The surface our binder covers is a helical stretch and the loop that follows it, a patch rich in glutamates with a few nonpolar side chains among them. It belongs to a small-conductance mechanosensitive channel from Alphaproteobacteria, and our sequence may be just one domain of that protein.

Here is the target: MIIPNGQAWGDVITNYSANPTRRVDFAFSIDYGDDIDKAMEVIRETLMADERVRPEPEIFMAVTAHGESSVDLTARVWVETGDYWAVYFAGLKNVKEAFDKNGISIPYPHRVNIAKKG

And here is the starting binder, a nanobody: QVQLQESGGGLEQAGDSLRLSCAASGLSSGFGGMGWFRQAPGKEREFVAYIMSYLGKTYYTNSVKGRFTISRDNAKNTVYLQMNSLKPEDTAVYYCARLLYFYYRSGEGAPDYWGQGTQVTVSS

Predicted starting complex, target first:
């Protein structure tokens, strides 16, 4: 029985793991009537307020799509791998709360309602 | 055009208080957070305090915690630094700055606009 050298090494796999960090991807939608720059700043501030968010790589943010009644925004942050889910769920909650406090409307599911009229 | 103008600097004695102001213009779209930095003679400019535009969360360098308070009045586009219990080590030129990015984990940010600075001198 020959196991190829190096392929069955759990220690080698652990030593090759350069994944102490992981990217968390967020997608948010806002109404067309909202101030896009304000919304992006609120998202940025909210995500950066989490001490588990790393400064490198830098947070990425962009407008990624325009829907019929919404503007879609993306944000990407990097965290320690063990913090991924905690940051993901905290980010979703904290951005929703920050939008509410700052008067930024999250679109009601207008597509579902509009599609029913056909 | 973004412009930042500090005021309120002066000569104080140790233990006294002083309030700095930073009037901002041209920030009506895309504010970013605001901060204070200082530069003592012969030293590099160092971070002092930061405040977010919308969430209002603050951050302070360790040497000023409990003595300095940063605040902002968004209606006036003005940021303040209340400096209590001043020490001779606080002697520096104080700069207001705008920071789009600030990471609370490390207290790091990259200013993209600076004021001209205001001198604070604290004597023994």
């Amino acid at each position: 029985m020959i196991i190829p050298n190096g392929q069955a090494w759990g220690d080698v796999i652990t030593n090759y793991s350069a994944n102490p960090t992981r990217r968390v991807d967020f997608a948010f939608s806002i109404d067309y009537g909202d101030d896009i720059d304000k919304a992006m700043e609120v998202i940025r501030e909210t995500l950066m307020a989490d001490e588990r968010v790393r400064p490198e790589p830098e947070i990425f943010m962009a407008v990624t799509a325009h829907g019929e009644s919404s503007v879609d925004l993306t944000a990407r942050v990097w965290v320690e791998t063990g913090d991924y889910w905690a940051v993901y769920f905290a980010g979703l909650k904290n951005v929703k709360e920050a939008f509410d406090k700052n008067g930024i409307s999250i679109p009601y599911p207008h597509r579902v309602n509009i599609a029913k009229k056909g | 055009q973004v412009q930042l103008q500090e005021s309120g600097g002066g000569l104080e004695q140790a233990g006294d208080s002083l309030r700095l102001s930073c009037a901002a213009s041209g920030l009506s779209s895309g504010f970013g957070g605001m901060g204070w930095f200082r530069q003592a003679p012969g030293k590099e400019r160092e971070f002092v305090a930061y405040i977010m535009s919308y969430l209002g969360k603050t951050y302070y360098t360790n040497s000023v915690k409990g003595r300095f308070t940063i605040s902002r009045d968004n209606a006036k586009n003005t940021v303040y630094l209340q400096m209590n219990s001043l020490k001779p080590e606080d002697t520096a030129v104080y700069y207001c700055a705008r920071l789009l990015y600030f990471y609370y984990r490390s207290g790091e940010g990259a200013p993209d606009y600076w004021g001209q600075g205001t001198q604070v001198t604290v004597s023994s």

I number residues sequentially along each chain, without an antibody scheme. Every structure and every change in binding I describe is a model's prediction, not an experimental observation.

At the start, the binder's CDR2 lies along the target's helix from Lys38 to Ala49, and its CDR3 reaches from the target's Arg44 and Met48 into the loop beyond. Each variant is made from the best design so far, which I call the parent, and is compared with it. Edits are always in the binder.

We begin with tyrosine 104 to phenylalanine, in CDR3. Its predicted affinity about equals the parent's. Either ring rests on the target's Ala49, so the hydroxyl seems dispensable. Elsewhere, the binder's Arg105 trades a salt bridge with the target's Glu80 for a hydrogen bond to the Glu51 backbone, and CDR2 picks up contacts, with no net benefit. We keep the parent.

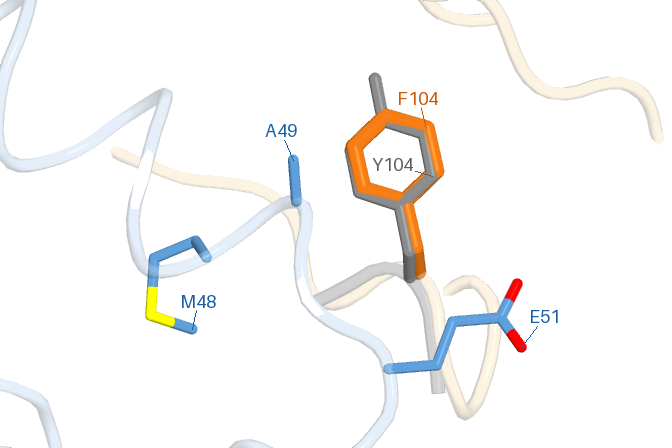
Tyrosine 104 to phenylalanine, with the old side chain in gray, the new one in orange, and the target's Met48, Ala49 and Glu51 in blue. Throughout, dashed lines are the polar contacts of just the one model drawn; only those that persist from model to model count as bonds in the text.

Next is lysine 57 to serine, in CDR2, and the predicted interaction suffers badly. The lysine donates a hydrogen bond to the backbone of the target's Ala49. Serine may be too short to reach that far, but the model cannot place this variant reliably, so I have no new contacts to check that against.

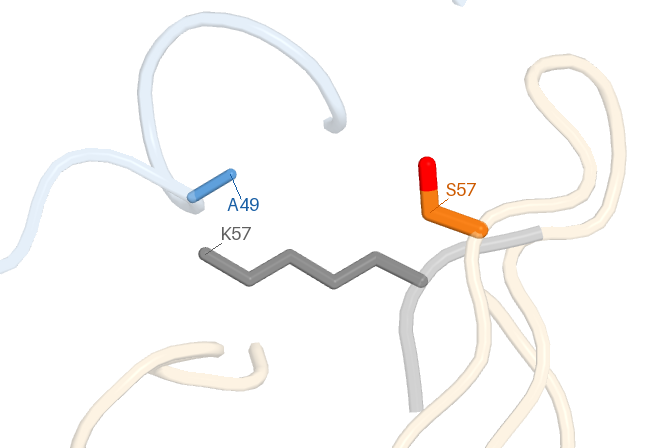
Lysine 57 to serine, beside the target's Ala49.

The glycine 33 to serine variant, in CDR1, shows much poorer predicted binding. The glycine only grazes the target's Glu41 and Glu45, and with serine no dependable complex emerges. Perhaps there is no room for a side chain, or the loop needs a backbone shape that comes easily only to glycine.

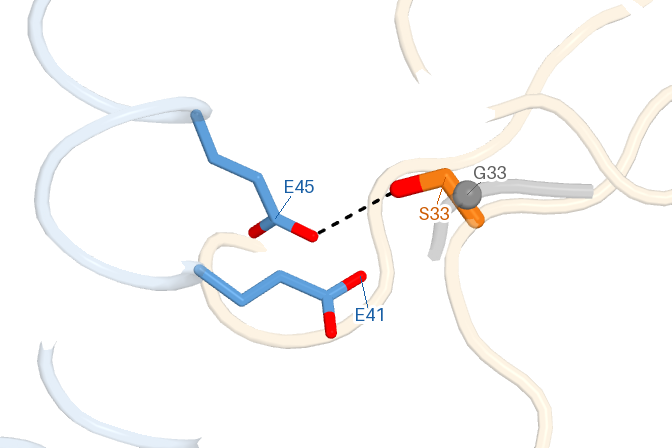
Glycine 33 to serine, near the target's Glu41 and Glu45.

Now two edits together, phenylalanine 31 to arginine in CDR1 and tyrosine 104 to proline in CDR3. The model's call on binding: better. The phenylalanine has no lasting contact, whereas arginine forms a salt bridge with the target's Glu41, despite sitting near the positively charged Arg44. Proline lies against the target's Met48, where tyrosine lay against Ala49. The binder's Lys57 loses its hydrogen bond, so that bond alone is unlikely to explain the serine result at 57. The salt bridge is an appealing explanation for the gain, but I cannot separate the two edits. Both go forward in the new parent.

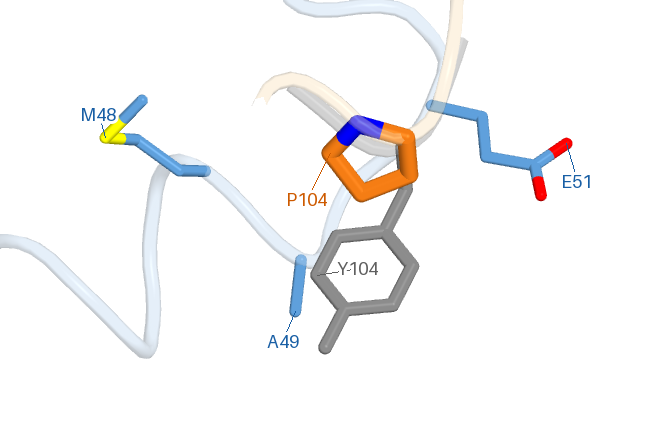
Tyrosine 104 to proline, with the target's Met48, Ala49 and Glu51.

Carrying tyrosine 54 to leucine, in CDR2, the binder is expected to attach far less firmly. The tyrosine spreads across the target's Lys38, Glu41, Val42 and Glu45, while its backbone hydrogen bonds to Glu45. Leucine keeps most of this but no longer reaches Lys38, and the binder's Arg31 loses its salt bridge. I infer that the ring's length and flat face matter.

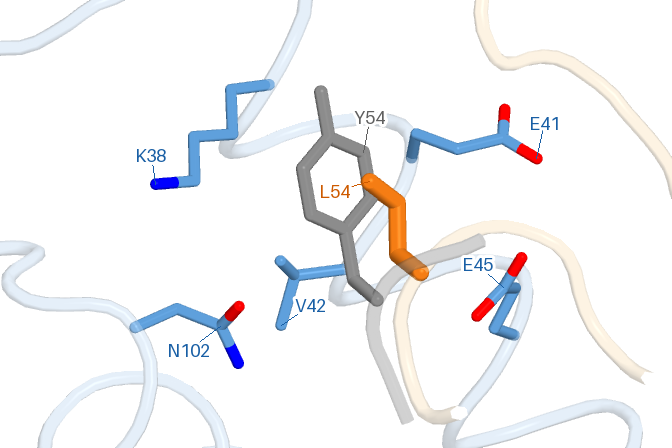
Tyrosine 54 to leucine, among the target's Lys38, Glu41, Val42, Glu45 and Asn102.

At the same position, I'd call tyrosine 54 to arginine a heavy loser for predicted binding. A positive charge might seem to suit the target's Glu41 and Glu45, yet the model finds no convincing arrangement. Lys38 is there too, and a flexible, charged chain is probably a poor substitute for a ring lying over Val42.

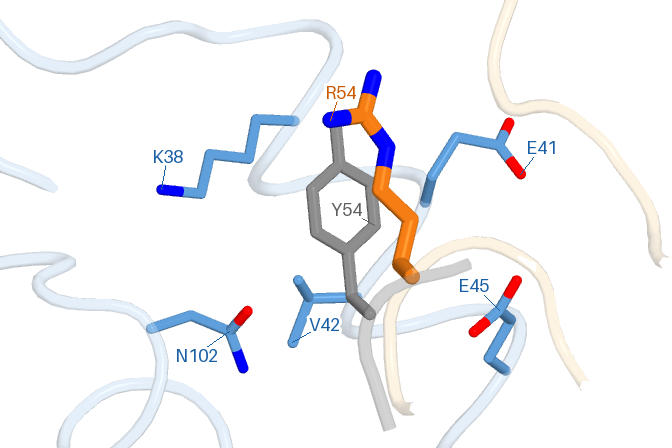
Tyrosine 54 to arginine, with the target's Lys38, Glu41, Val42, Glu45 and Asn102.

Over in CDR3, the computed affinity conferred by tyrosine 103 to leucine trails the parent's. Tyrosine touches both Met48 and Pro55 of the target, and leucine keeps only Pro55. The binder's Tyr101 also loses its hold on Met48 and its hydrogen bond to Glu58, and the Arg31 salt bridge goes. The larger ring may help seat its neighbors as well as itself.

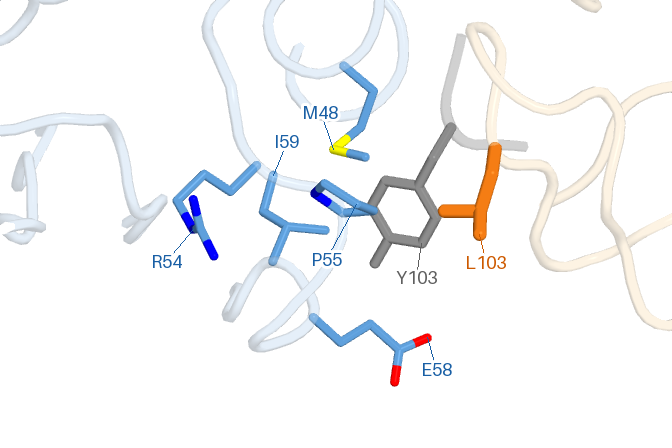
Tyrosine 103 to leucine, with the target's Met48, Arg54, Pro55, Glu58 and Ile59.

With methionine 52 to serine, in CDR2, the modelled interaction suffers greatly. Methionine lies across the target's Glu45 and Ala49. Serine stays against Glu45 and even adds a hydrogen bond to it, but gives up Ala49. Apparently that polar contact cannot repay the loss of a long, nonpolar side chain covering the helix.

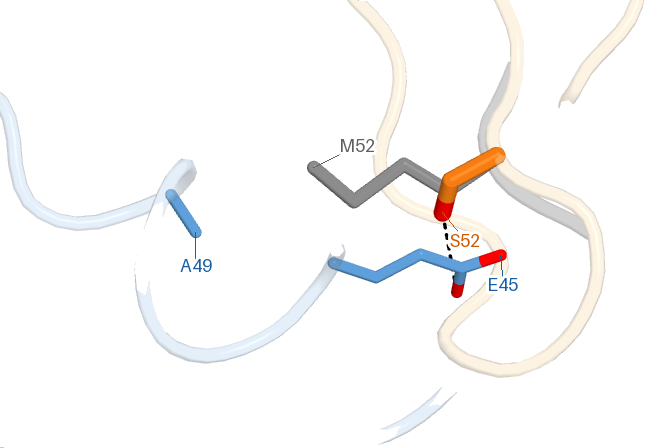
Methionine 52 to serine, against the target's Glu45 and Ala49.

The variant combining glycine 32 to glutamine, in CDR1, with lysine 57 to glutamate shows poorer predicted binding. The glycine's backbone hydrogen bonds to the target's Glu41, which glutamine merely brushes. At 57, old and new residues both just skim the target's Ala49. The binder's Arg31 loses its salt bridge, and its Tyr101 comes off Met48. A disturbed CDR1 could be responsible, as could extra negative charge facing an acidic surface, and this pair cannot tell us which.

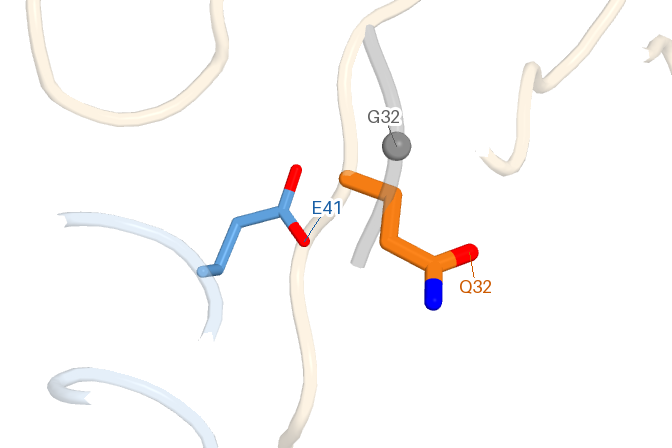
Glycine 32 to glutamine, next to the target's Glu41.

Then tyrosine 59 to leucine, in CDR2. The call on predicted binding: much worse. The tyrosine hardly meets the target's Ala49, leucine makes no steady contact, and the binder's Arg105 actually gains a salt bridge with the target's Glu51. The contacts don't explain so large a drop, though the ring might support the binder's own loops.

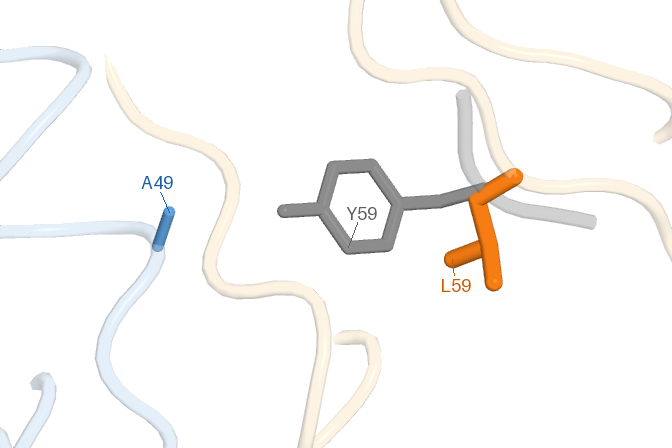
Tyrosine 59 to leucine, near the target's Ala49.

Carrying tyrosine 54 to glycine, the binder should attach much less firmly, according to the model. The side chain that spans the target's Lys38 to Glu45 is gone, and no reliable binding position is found. Glycine could in principle still make the backbone hydrogen bond, so I suspect that bond needs the ring's packing alongside it.

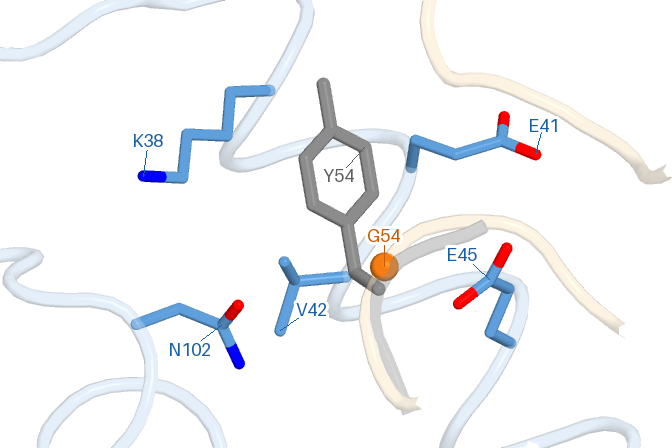
Tyrosine 54 to glycine, laid onto the parent's pose, with the target's Lys38, Glu41, Val42, Glu45 and Asn102.

One residue along, I'd call leucine 55 to asparagine a big loser in the binding prediction. Leucine nestles against the target's Glu45 and Thr46, with a backbone hydrogen bond to Glu45. Asparagine is similar in size but polar, and leaves the complex uncertain. This spot probably wants a greasy side chain.

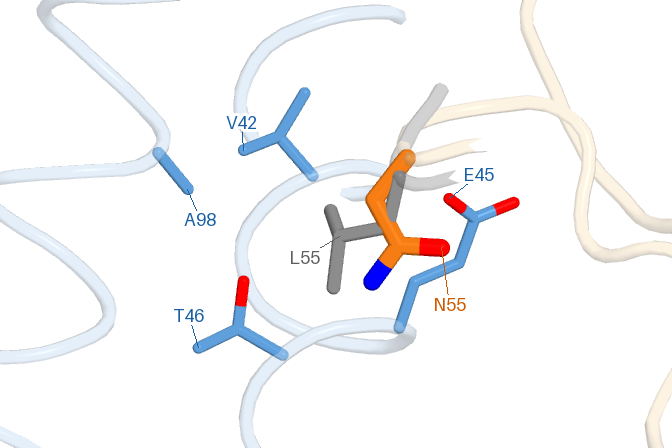
Leucine 55 to asparagine, laid onto the parent's pose, with the target's Val42, Glu45, Thr46 and Ala98.

The predicted affinity with phenylalanine 102 to serine, in CDR3, falls short of the parent's. The ring makes only glancing contact with the target's Met48, and serine has no steady contact, yet the whole binder shifts. Its Arg105 gains hydrogen bonds to the target's backbone at Met48 and Val53, while its Arg31 loses Glu41 and its Tyr101 loses Met48 and the bond to Glu58. The phenylalanine may therefore brace CDR3.

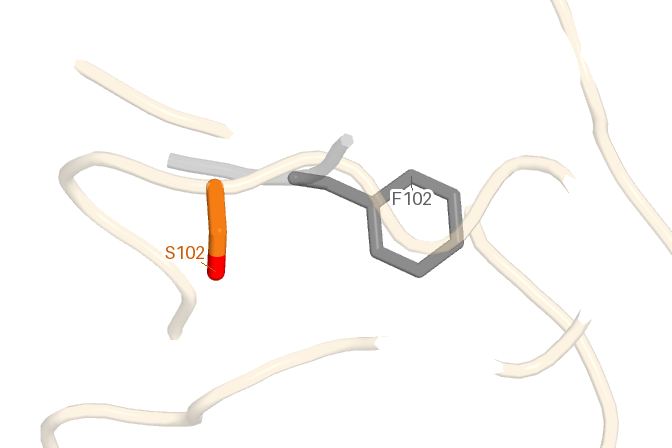
Phenylalanine 102 to serine, with no target residue close enough to be drawn.

With tyrosine 59 to serine and phenylalanine 102 to leucine together, the computed interaction suffers severely. The original rings only brush the target, at Ala49 and Met48 respectively, but without them the model settles on no trustworthy complex. That fits a supporting role for the rings, although I cannot divide the blame.

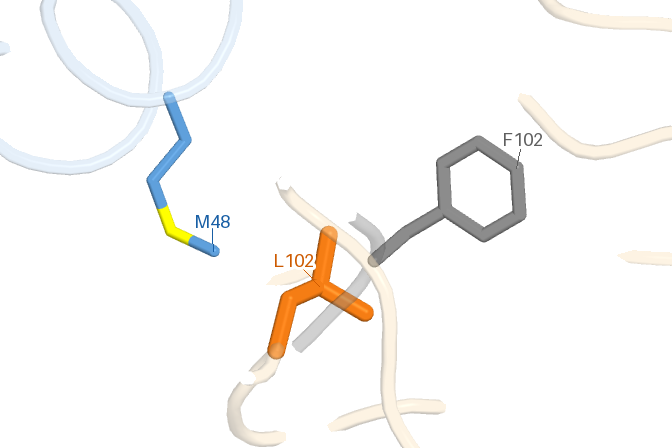
Phenylalanine 102 to leucine, laid onto the parent's pose, near the target's Met48.

The tyrosine 54 to isoleucine variant shows far poorer modelled binding. Like leucine, isoleucine keeps the target's Glu41, Val42 and Glu45 but misses Lys38. The binder's Ser53 gains a hydrogen bond to Glu45, while the Arg31 salt bridge and the bond from Tyr101 to the target's Glu58 disappear. Being hydrophobic is apparently not enough here.

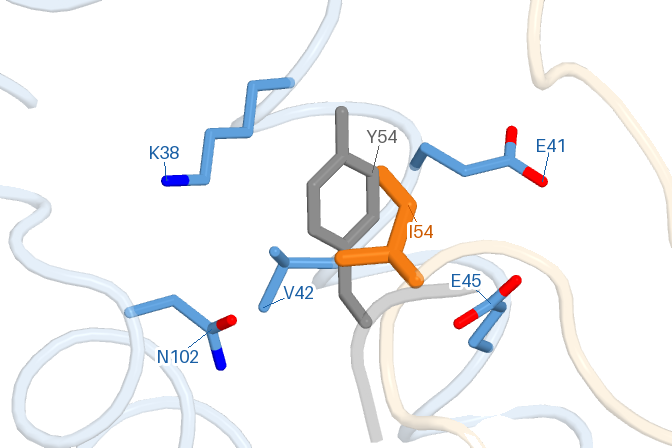
Tyrosine 54 to isoleucine, among the target's Lys38, Glu41, Val42, Glu45 and Asn102.

Now proline 104 to alanine. The call on predicted binding: better. Proline rests on the target's Met48, whereas alanine packs against Ala49 and forms a backbone-to-backbone hydrogen bond with Met48. Alanine has the amide hydrogen that proline lacks, and its small size may allow a closer approach than tyrosine or phenylalanine did. Next door, the binder's Arg105 gains a hydrogen bond to the target's Glu51 backbone and leans on Arg54, though Tyr101 stops packing on Glu58. This variant becomes the parent.

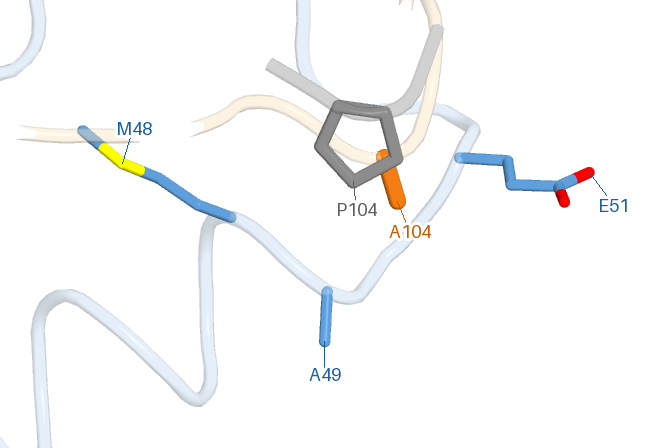
Proline 104 to alanine, with the target's Met48, Ala49 and Glu51.

Carrying alanine 110 to arginine, in CDR3, the binder is predicted to attach more firmly. Alanine has no steady contact, and arginine just reaches the target's Glu56, without a salt bridge. The binder's Tyr101 now packs against the target's Glu58 and Ile59, while Arg105 gives up its bond to the Glu51 backbone. Attraction to the acidic loop, or a better seated CDR3, could account for the gain. We keep this edit.

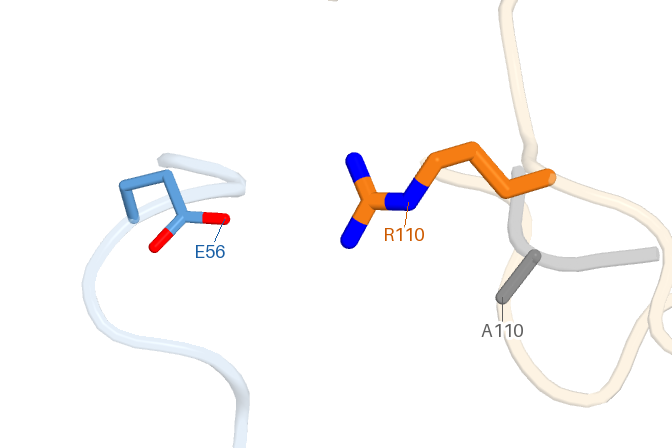
Alanine 110 to arginine, near the target's Glu56.

That gives us the best design of the series, with Arg31, Ala104 and Arg110 as its changes from the start. It is predicted to bind far better than the starting nanobody, and the model is confident of its interface.

Here is its sequence: QVQLQESGGGLEQAGDSLRLSCAASGLSSGRGGMGWFRQAPGKEREFVAYIMSYLGKTYYTNSVKGRFTISRDNAKNTVYLQMNSLKPEDTAVYYCARLLYFYARSGEGRPDYWGQGTQVTVSS

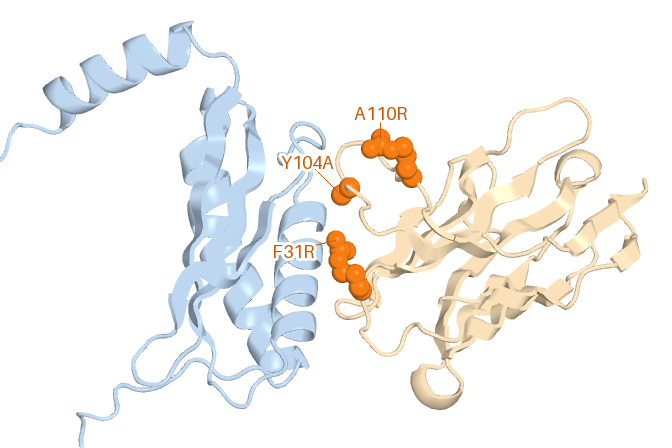
The whole final complex, with the target in pale blue, the binder in pale orange, and the side chains that differ from the start as orange spheres.

So what does this target want? Along its helix, the predictions favor a CDR2 with long, nonpolar Met52, the ring of Tyr54 reaching to the target's Lys38, and hydrophobic Leu55, while the backbone of binder residues 53 to 55 hydrogen bonds to the target's Glu45. In CDR3, they favor Tyr101 and Tyr103 covering the target's Met48 and adjoining loop, and a small residue at 104 whose backbone can bond to Met48. The binder's Arg105, never edited, bridges to the target's Glu80.

At the edges, they favor positive charge near the target's glutamates: Arg110 by Glu56, and Arg31 at Glu41, though Arg31 was never introduced alone. They argue against shrinking the packing side chains or making them polar, even for an extra hydrogen bond. And they warn against treating light contact as freedom to edit. The binder's Gly33, Lys57, Tyr59 and Phe102 are best left in place, and probably Gly32 as well.